User: The target is a NUDIX domain-containing protein from a Clostridiaceae bacterium, possibly just one domain of it: MIKVTFHSDTEVDEKNLIIAIIASIYNKKWVFCKHSKRGTFEMPAGRREKNESIENTARRELYEETGATKFDLYPVSVYSVIENHQTNYGKLFFADIKVMKRIPEGSEMDFIILSDNLPEKLTYEYIQTKLFEKALEYAISNSFISS

The starting binder is a nanobody, numbered sequentially along its chain, as is the target: QVQLVESGGGSVQAGGSLRLSCAASGNTSILENVGWFRQAPGKEREGVAALIPINGVTYYADSVKGRFTVSLDNAKNTVYLQMNSLKPEDTALYYCAATTAIPGPRWTRQEFWAYWGQGTQVTVSA

Predicted complex (target, then binder):
Amino acid sequence: MIKVTFHSDTEVDEKNLIIAIIASIYNKKWVFCKHSKRGTFEMPAGRREKNESIENTARRELYEETGATKFDLYPVSVYSVIENHQTNYGKLFFADIKVMKRIPEGSEMDFIILSDNLPEKLTYEYIQTKLFEKALEYAISNSFISS
Amino acid sequence: QVQLVESGGGSVQAGGSLRLSCAASGNTSILENVGWFRQAPGKEREGVAALIPINGVTYYADSVKGRFTVSLDNAKNTVYLQMNSLKPEDTALYYCAATTAIPGPRWTRQEFWAYWGQGTQVTVSA
């Protein structure tokens, strides 16, 4: 059983946030990446590195996986995933990408797609669906996307 | 439904130039990202160039850099491959391909490209 829960920023110490995930738009369409090995789509995401803030993780991963060099980044929510008696914490961001350049050399991403909706073949489908829905609510509420 | 149509192939002497064109029949609004590939007799099909109009990114195979240029004419919804300083090694059947996905550094992987033309022959004599 997988459970996704959203938390206030004060409930979880930043040092326990191990993953940043970024629901991103470019030209009003959502950005999804296709991983070279998994064959499925995912929102840009990655693990926090030593001595890195979770926000800087989000900025770094967004660039590394999409080639985005100019964007506005907004925190949406801390979240937890409970699976097999383990709890992992992450932070969900929303990004409004202004400038996208080449996907960097060395990226694990084969390509990206721009989509109006969630793609059908998602990595960790349940988790990403919950996170995307939260980010979509944020984007609509803040007038980045029309409903 | 959608078919890509290449044109502009032909025979030319080494050192010459040709310009290939790629257009979509039926609905030109789906020409988003375009790649050029080629296949010489007895060889595997290889990537030549790609154009991603939304951000202006281009890719070129090392063997053609500085000699070939990919471009888009928005008014005609046509992508061109300008081939200068042609060599006998450039002799091949040239294909255009299109996709709505934005390719990265591995743009030459053919499975990323959803639509393919039937090819136009380029022959470069010594």

Where do they meet?

Advisor: On the target's strands and loops from M100 to L114, plus Y26. The binder's CDR2 lies against target Y26 and M100 to R102. Its CDR3 pairs backbones with target D110 and I112, packs around target F111, and forms salt bridges to target D110 through R106 and R109. Every structure and outcome here is computed, with predicted complexes judged at their interface, and nothing is measured.

User: What happens with V57Y and R109Y in the binder?

Advisor: The pair ranks far lower than the start, which remains the incumbent, the best design so far. Binder V57 rests on target K101 and R102, and binder R109 pairs with target D110. The mutant has no reliable pose, so added bulk and lost charge are both only possible explanations.

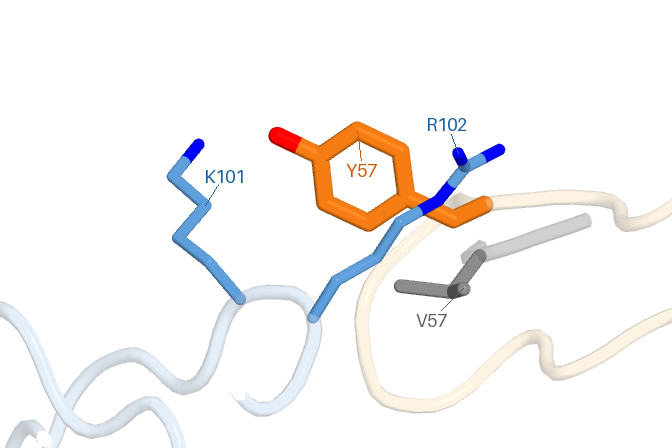
V57Y beside target K101 and R102, with the old side chain gray, the new one orange and target residues blue. In every panel, a dashed line is a polar contact in that particular model; the text counts only contacts that most of the models share.

User: What about F112I?

Advisor: It is predicted to strengthen binding and becomes the incumbent. The binder's phenylalanine touches target D110 and F111, while isoleucine keeps only F111. In CDR2, binder N55 moves its hydrogen bond from the backbone of target M100 to that of K101 and packs on both, while binder Y59 leaves target R102. The smaller side chain may let the binder settle differently.

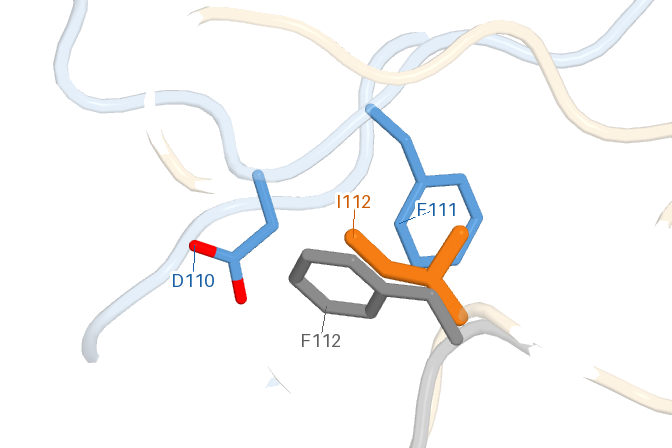
F112I with target D110 and F111.

User: And N33T with A101R?

Advisor: Together they are predicted to boost binding, and both are carried forward. Binder position 33 has no stable target contact either way. Position 101 packs on target F111 before and after, and arginine's long hydrocarbon stem may cover more of that ring. Binder N55 and Y59 regain their starting contacts. Neither mutation can be credited alone.

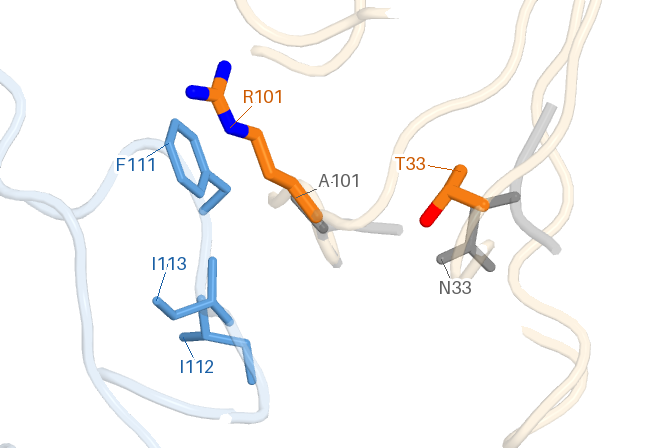
A101R and N33T, with target F111, I112 and I113.

User: How does G104R fare?

Advisor: It is predicted to diminish binding sharply, so the incumbent stays. Binder G104 makes a backbone-to-backbone hydrogen bond with target D110, and with arginine the complex cannot be placed with confidence. Glycine allows close approach and unusual backbone angles, which this spot may need.

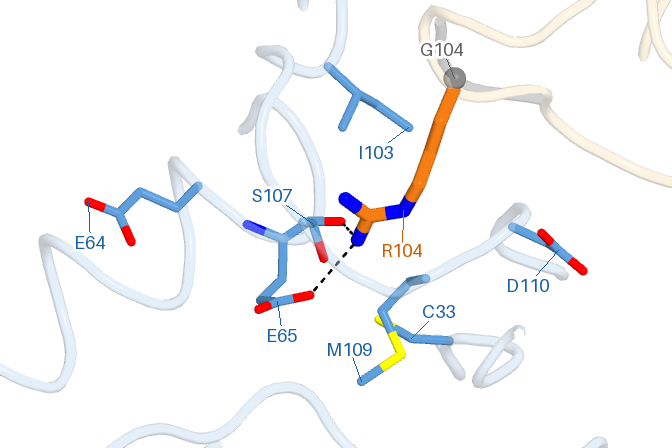
G104R amid target C33, E64, E65, I103, S107, M109 and D110.

User: What do V34L and I112F do?

Advisor: They leave predicted binding about the same and are not kept. Binder position 34 stays off the target. The restored binder F112 touches target D110 as well as F111, and binder V57 gains contact with target K101. Isoleucine's earlier advantage may depend on context, or V34L may offset its loss.

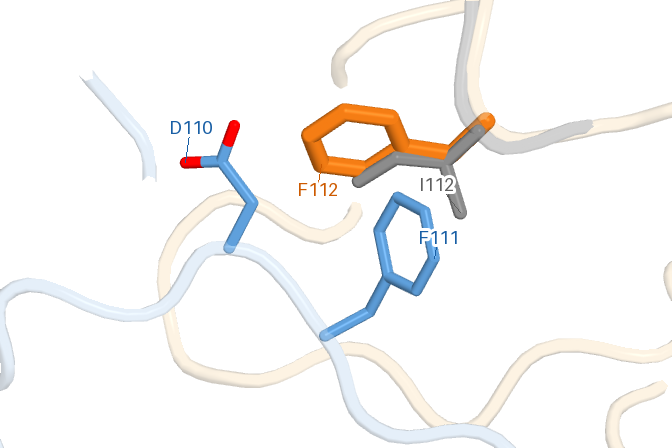
I112F with target D110 and F111.

User: And T28I?

Advisor: It ranks about level with the incumbent, which stands. Neither threonine nor isoleucine at this CDR1 position holds a contact with the target, so the extra hydrophobic surface appears to have no partner.

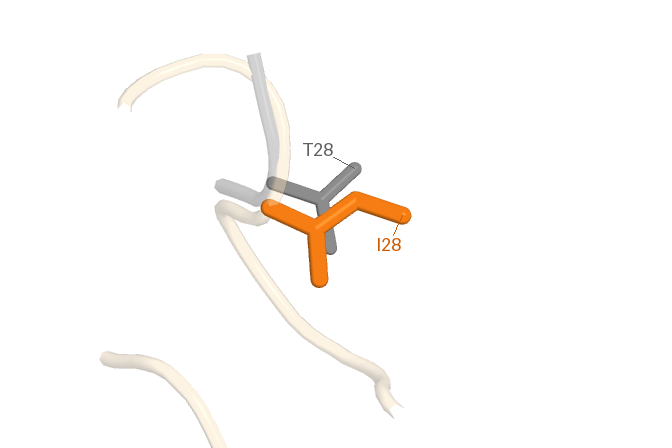
T28I, with no target residue near enough to draw.

User: What about E32L, P103L, Q110A and I112F together?

Advisor: This design is more likely to bind, by the model, and becomes the incumbent. Binder E32 only grazes target L114, whereas L32 packs against it. Binder P103 skims target I103, D110 and F111, whereas L103 settles on F111. Binder F112 adds contact with target D110, and binder position 110 stays clear of the interface.

Binder G104 loses its hydrogen bond to target D110, and binder R109 its salt bridge. Leucines on hydrophobic partners plausibly outweigh those losses, though the round isolates no single mutation.

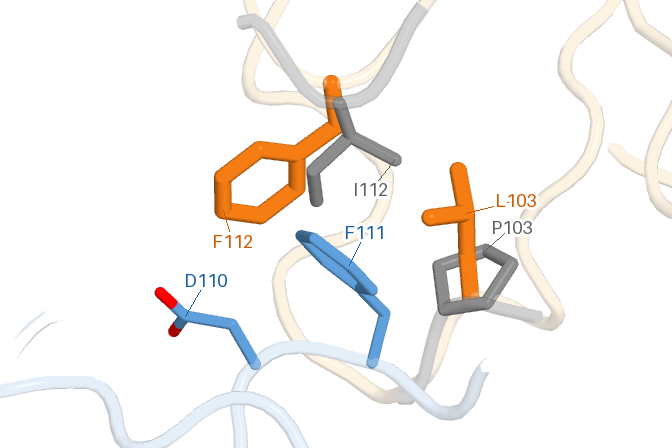
I112F and P103L with target D110 and F111.

User: How about R101I and P105N?

Advisor: They are predicted to weaken binding and are dropped. Binder I101 keeps target F111 and adds I113. Binder P105 packs on target I103 and E105, while N105 gives up I103 and hydrogen-bonds to the target backbone at P104 and E105. Binder R109 also regains its salt bridge. The new contacts don't explain the decline, but losing proline's rigidity and packing might.

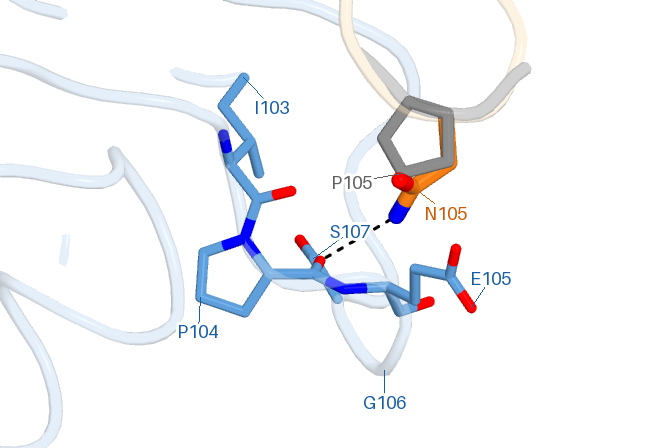
P105N beside target I103, P104, E105, G106 and S107.

User: Does T58Q change anything?

Advisor: Predicted binding is essentially unchanged, and the binder keeps T58. Either residue hydrogen-bonds to target R102 through its own backbone, which probably makes the side chain secondary.

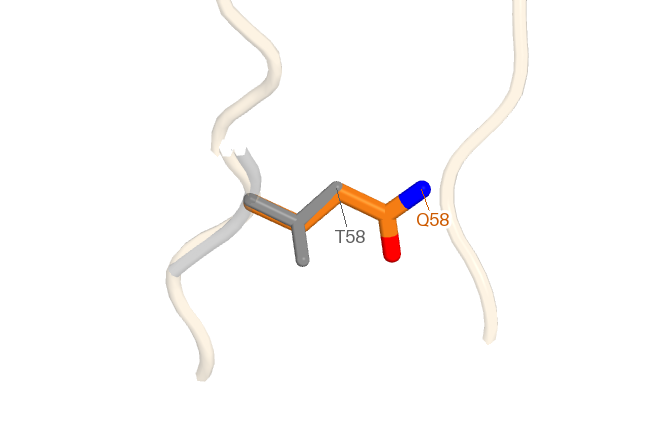
T58Q, with no target residue close enough to be shown.

User: What comes of L32R, V34M, R101L and W113Y?

Advisor: The set ranks lower, and the incumbent holds. Binder R32 merely brushes target K29 and L114, where leucine packs on L114. Binder L101 still meets target F111, and binder positions 34 and 113 remain without steady contacts. Binder R109 pairs with target D110 again. Trading hydrophobic packing for a positive charge near a lysine is a plausible cost, though one of four changes.

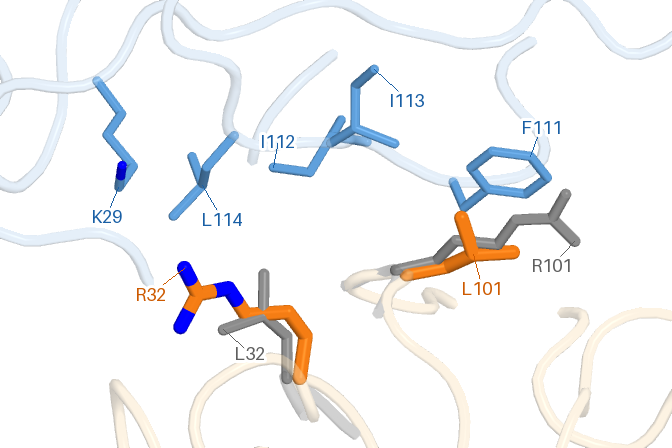
R101L and L32R, with target K29, F111, I112, I113 and L114.

User: And I30S, R101P, R106K and A110L?

Advisor: By the model, this variant is about as likely to bind as the incumbent, so it is not adopted. Binder K106 keeps the salt bridge to target D110 but lacks arginine's hydrogen bonds to the backbone of target S107 and M109. Binder P101 still packs on target F111, and binder positions 30 and 110 stay off the target. Charge may be what counts most at 106, and arginine seems dispensable at 101 in this combination.

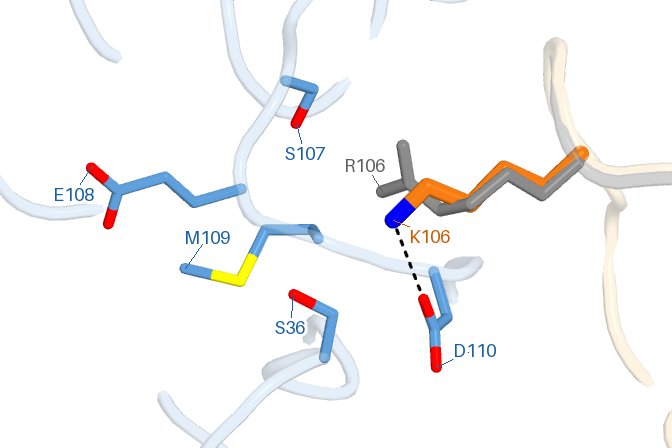
R106K with target S36, S107, E108, M109 and D110.

User: What about R101Y with G104N?

Advisor: The pair is predicted to impair binding and is set aside. Binder Y101 reaches target I113 as well as F111. Binder G104 now only skims target I103 and D110, whereas N104 packs on I103 and hydrogen-bonds to the backbone of target M109 and D110. Binder R109's salt bridge returns too. These gains don't account for the outcome, although replacing glycine may strain the loop.

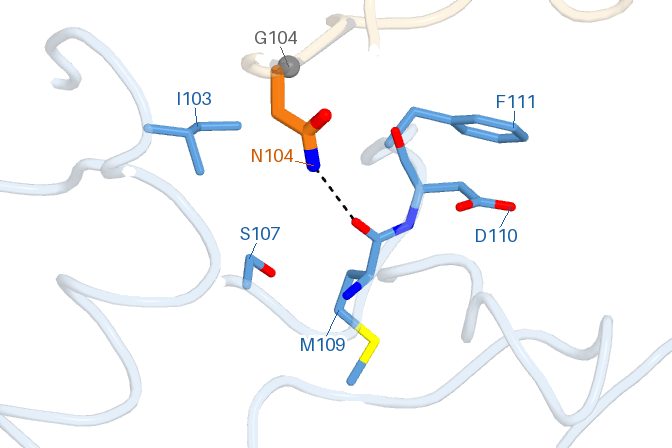
G104N among target I103, S107, M109, D110 and F111.

User: How do Y59E and I102V compare?

Advisor: They rank about the same, leaving the incumbent in place. Binder position 59 swaps packing on target R102 for a salt bridge with it. Binder V102 keeps the backbone hydrogen bond to target I112 and packs on that residue instead of L114. Each may be an even trade, or their effects may cancel.

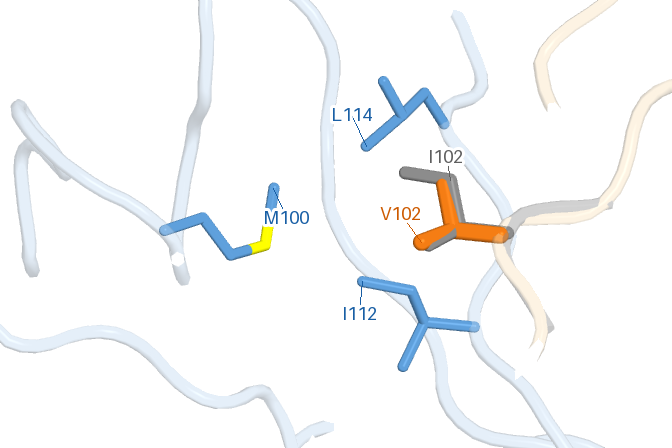
I102V with target M100, I112 and L114.

User: And Y59D with L103P?

Advisor: That design is far less likely to bind, by the model, and is not kept. Binder D59 packs on target R102 and forms a salt bridge, but binder T58 loses its hydrogen bond there. Binder P103 only grazes target I103, D110 and F111, giving up leucine's packing on F111, and binder I102 comes off target L114. Binder G104 recovers its bond to target D110, and binder P105 gains target S107. Lost hydrophobic packing is a reasonable suspect, but the short aspartate may also disturb CDR2.

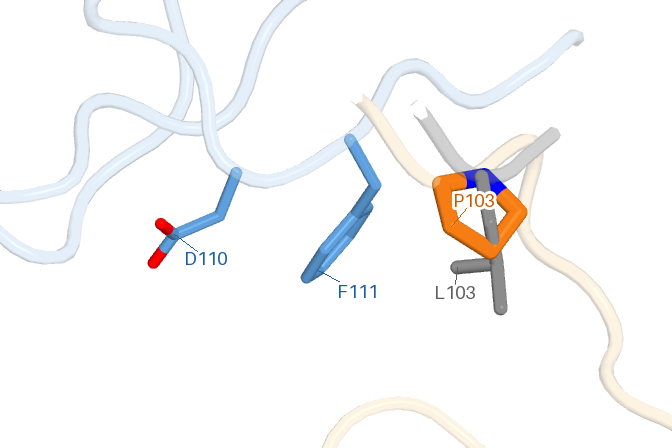
L103P with target D110 and F111.

User: What do N55Q and G104F do?

Advisor: They are predicted to diminish binding, so the incumbent remains. Binder Q55 packs on target M100 and K101, shifting the hydrogen bond from the backbone of M100 to that of K101, and binder I54 gains target M100. Binder F104 spreads across target I103, S107, M109, D110 and F111, but binder P105 loses target I103 and E105. The ring may push its neighbor away, though N55Q could contribute to the drop.

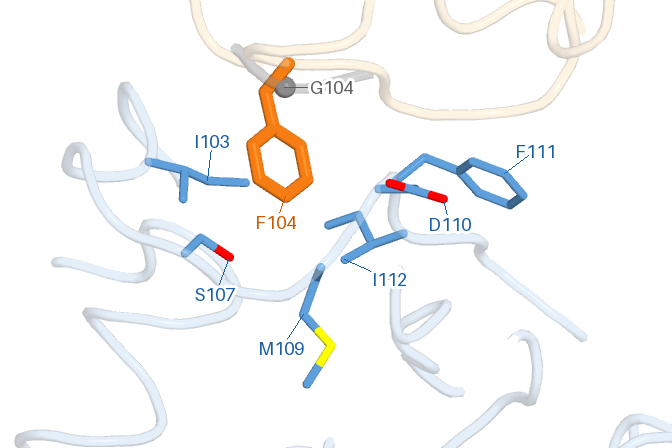
G104F among target I103, S107, M109, D110, F111 and I112.

User: Which design is best overall?

Advisor: The one from round seven, which ranks far higher than the start and has a confidently predicted interface: QVQLVESGGGSVQAGGSLRLSCAASGNTSILLTVGWFRQAPGKEREGVAALIPINGVTYYADSVKGRFTVSLDNAKNTVYLQMNSLKPEDTALYYCAATTRILGPRWTRAEFWAYWGQGTQVTVSA

It carries E32L, N33T, A101R, P103L and Q110A, with binder position 112 back to phenylalanine.

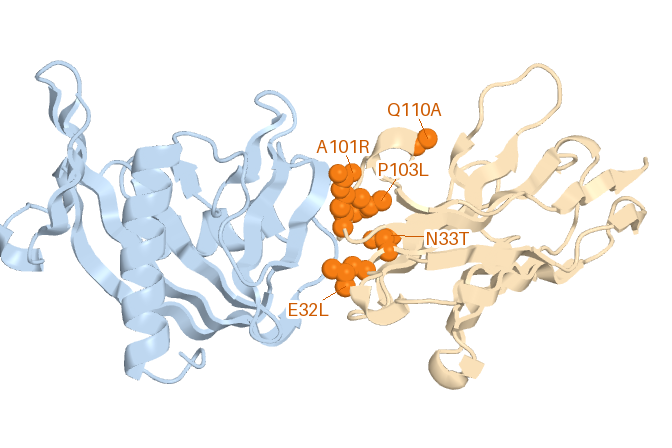
The final complex, with the target pale blue, the binder pale orange and side chains that differ from the start as orange spheres.

User: So what does this target want from a binder?

Advisor: The predictions favor hydrophobic cover of target F111 and L114. Binder L103, F112 and R101 gather on F111, while binder L32 and I102 cover L114, with I102 also pairing its backbone with target I112. Isoleucine can serve at binder 112, and no replacement for R101 appears in a higher-ranking design.

They also favor a positive residue at binder 106 facing target D110, glycine at 104 and, more tentatively, proline at 105. In CDR2, binder I54 packs on target Y26, N55 and T58 hydrogen-bond to target M100 and R102, and V57 and Y59 pack around R102.

The modelled results argue against larger residues at binder 104, where every design with a replacement ranks lower, and against tyrosines at 57 and 109 together. They also caution against giving up the leucines at 32 and 103. Extra polar contacts are no guarantee: binder R109's salt bridge is absent from the best design and returns in several that rank lower.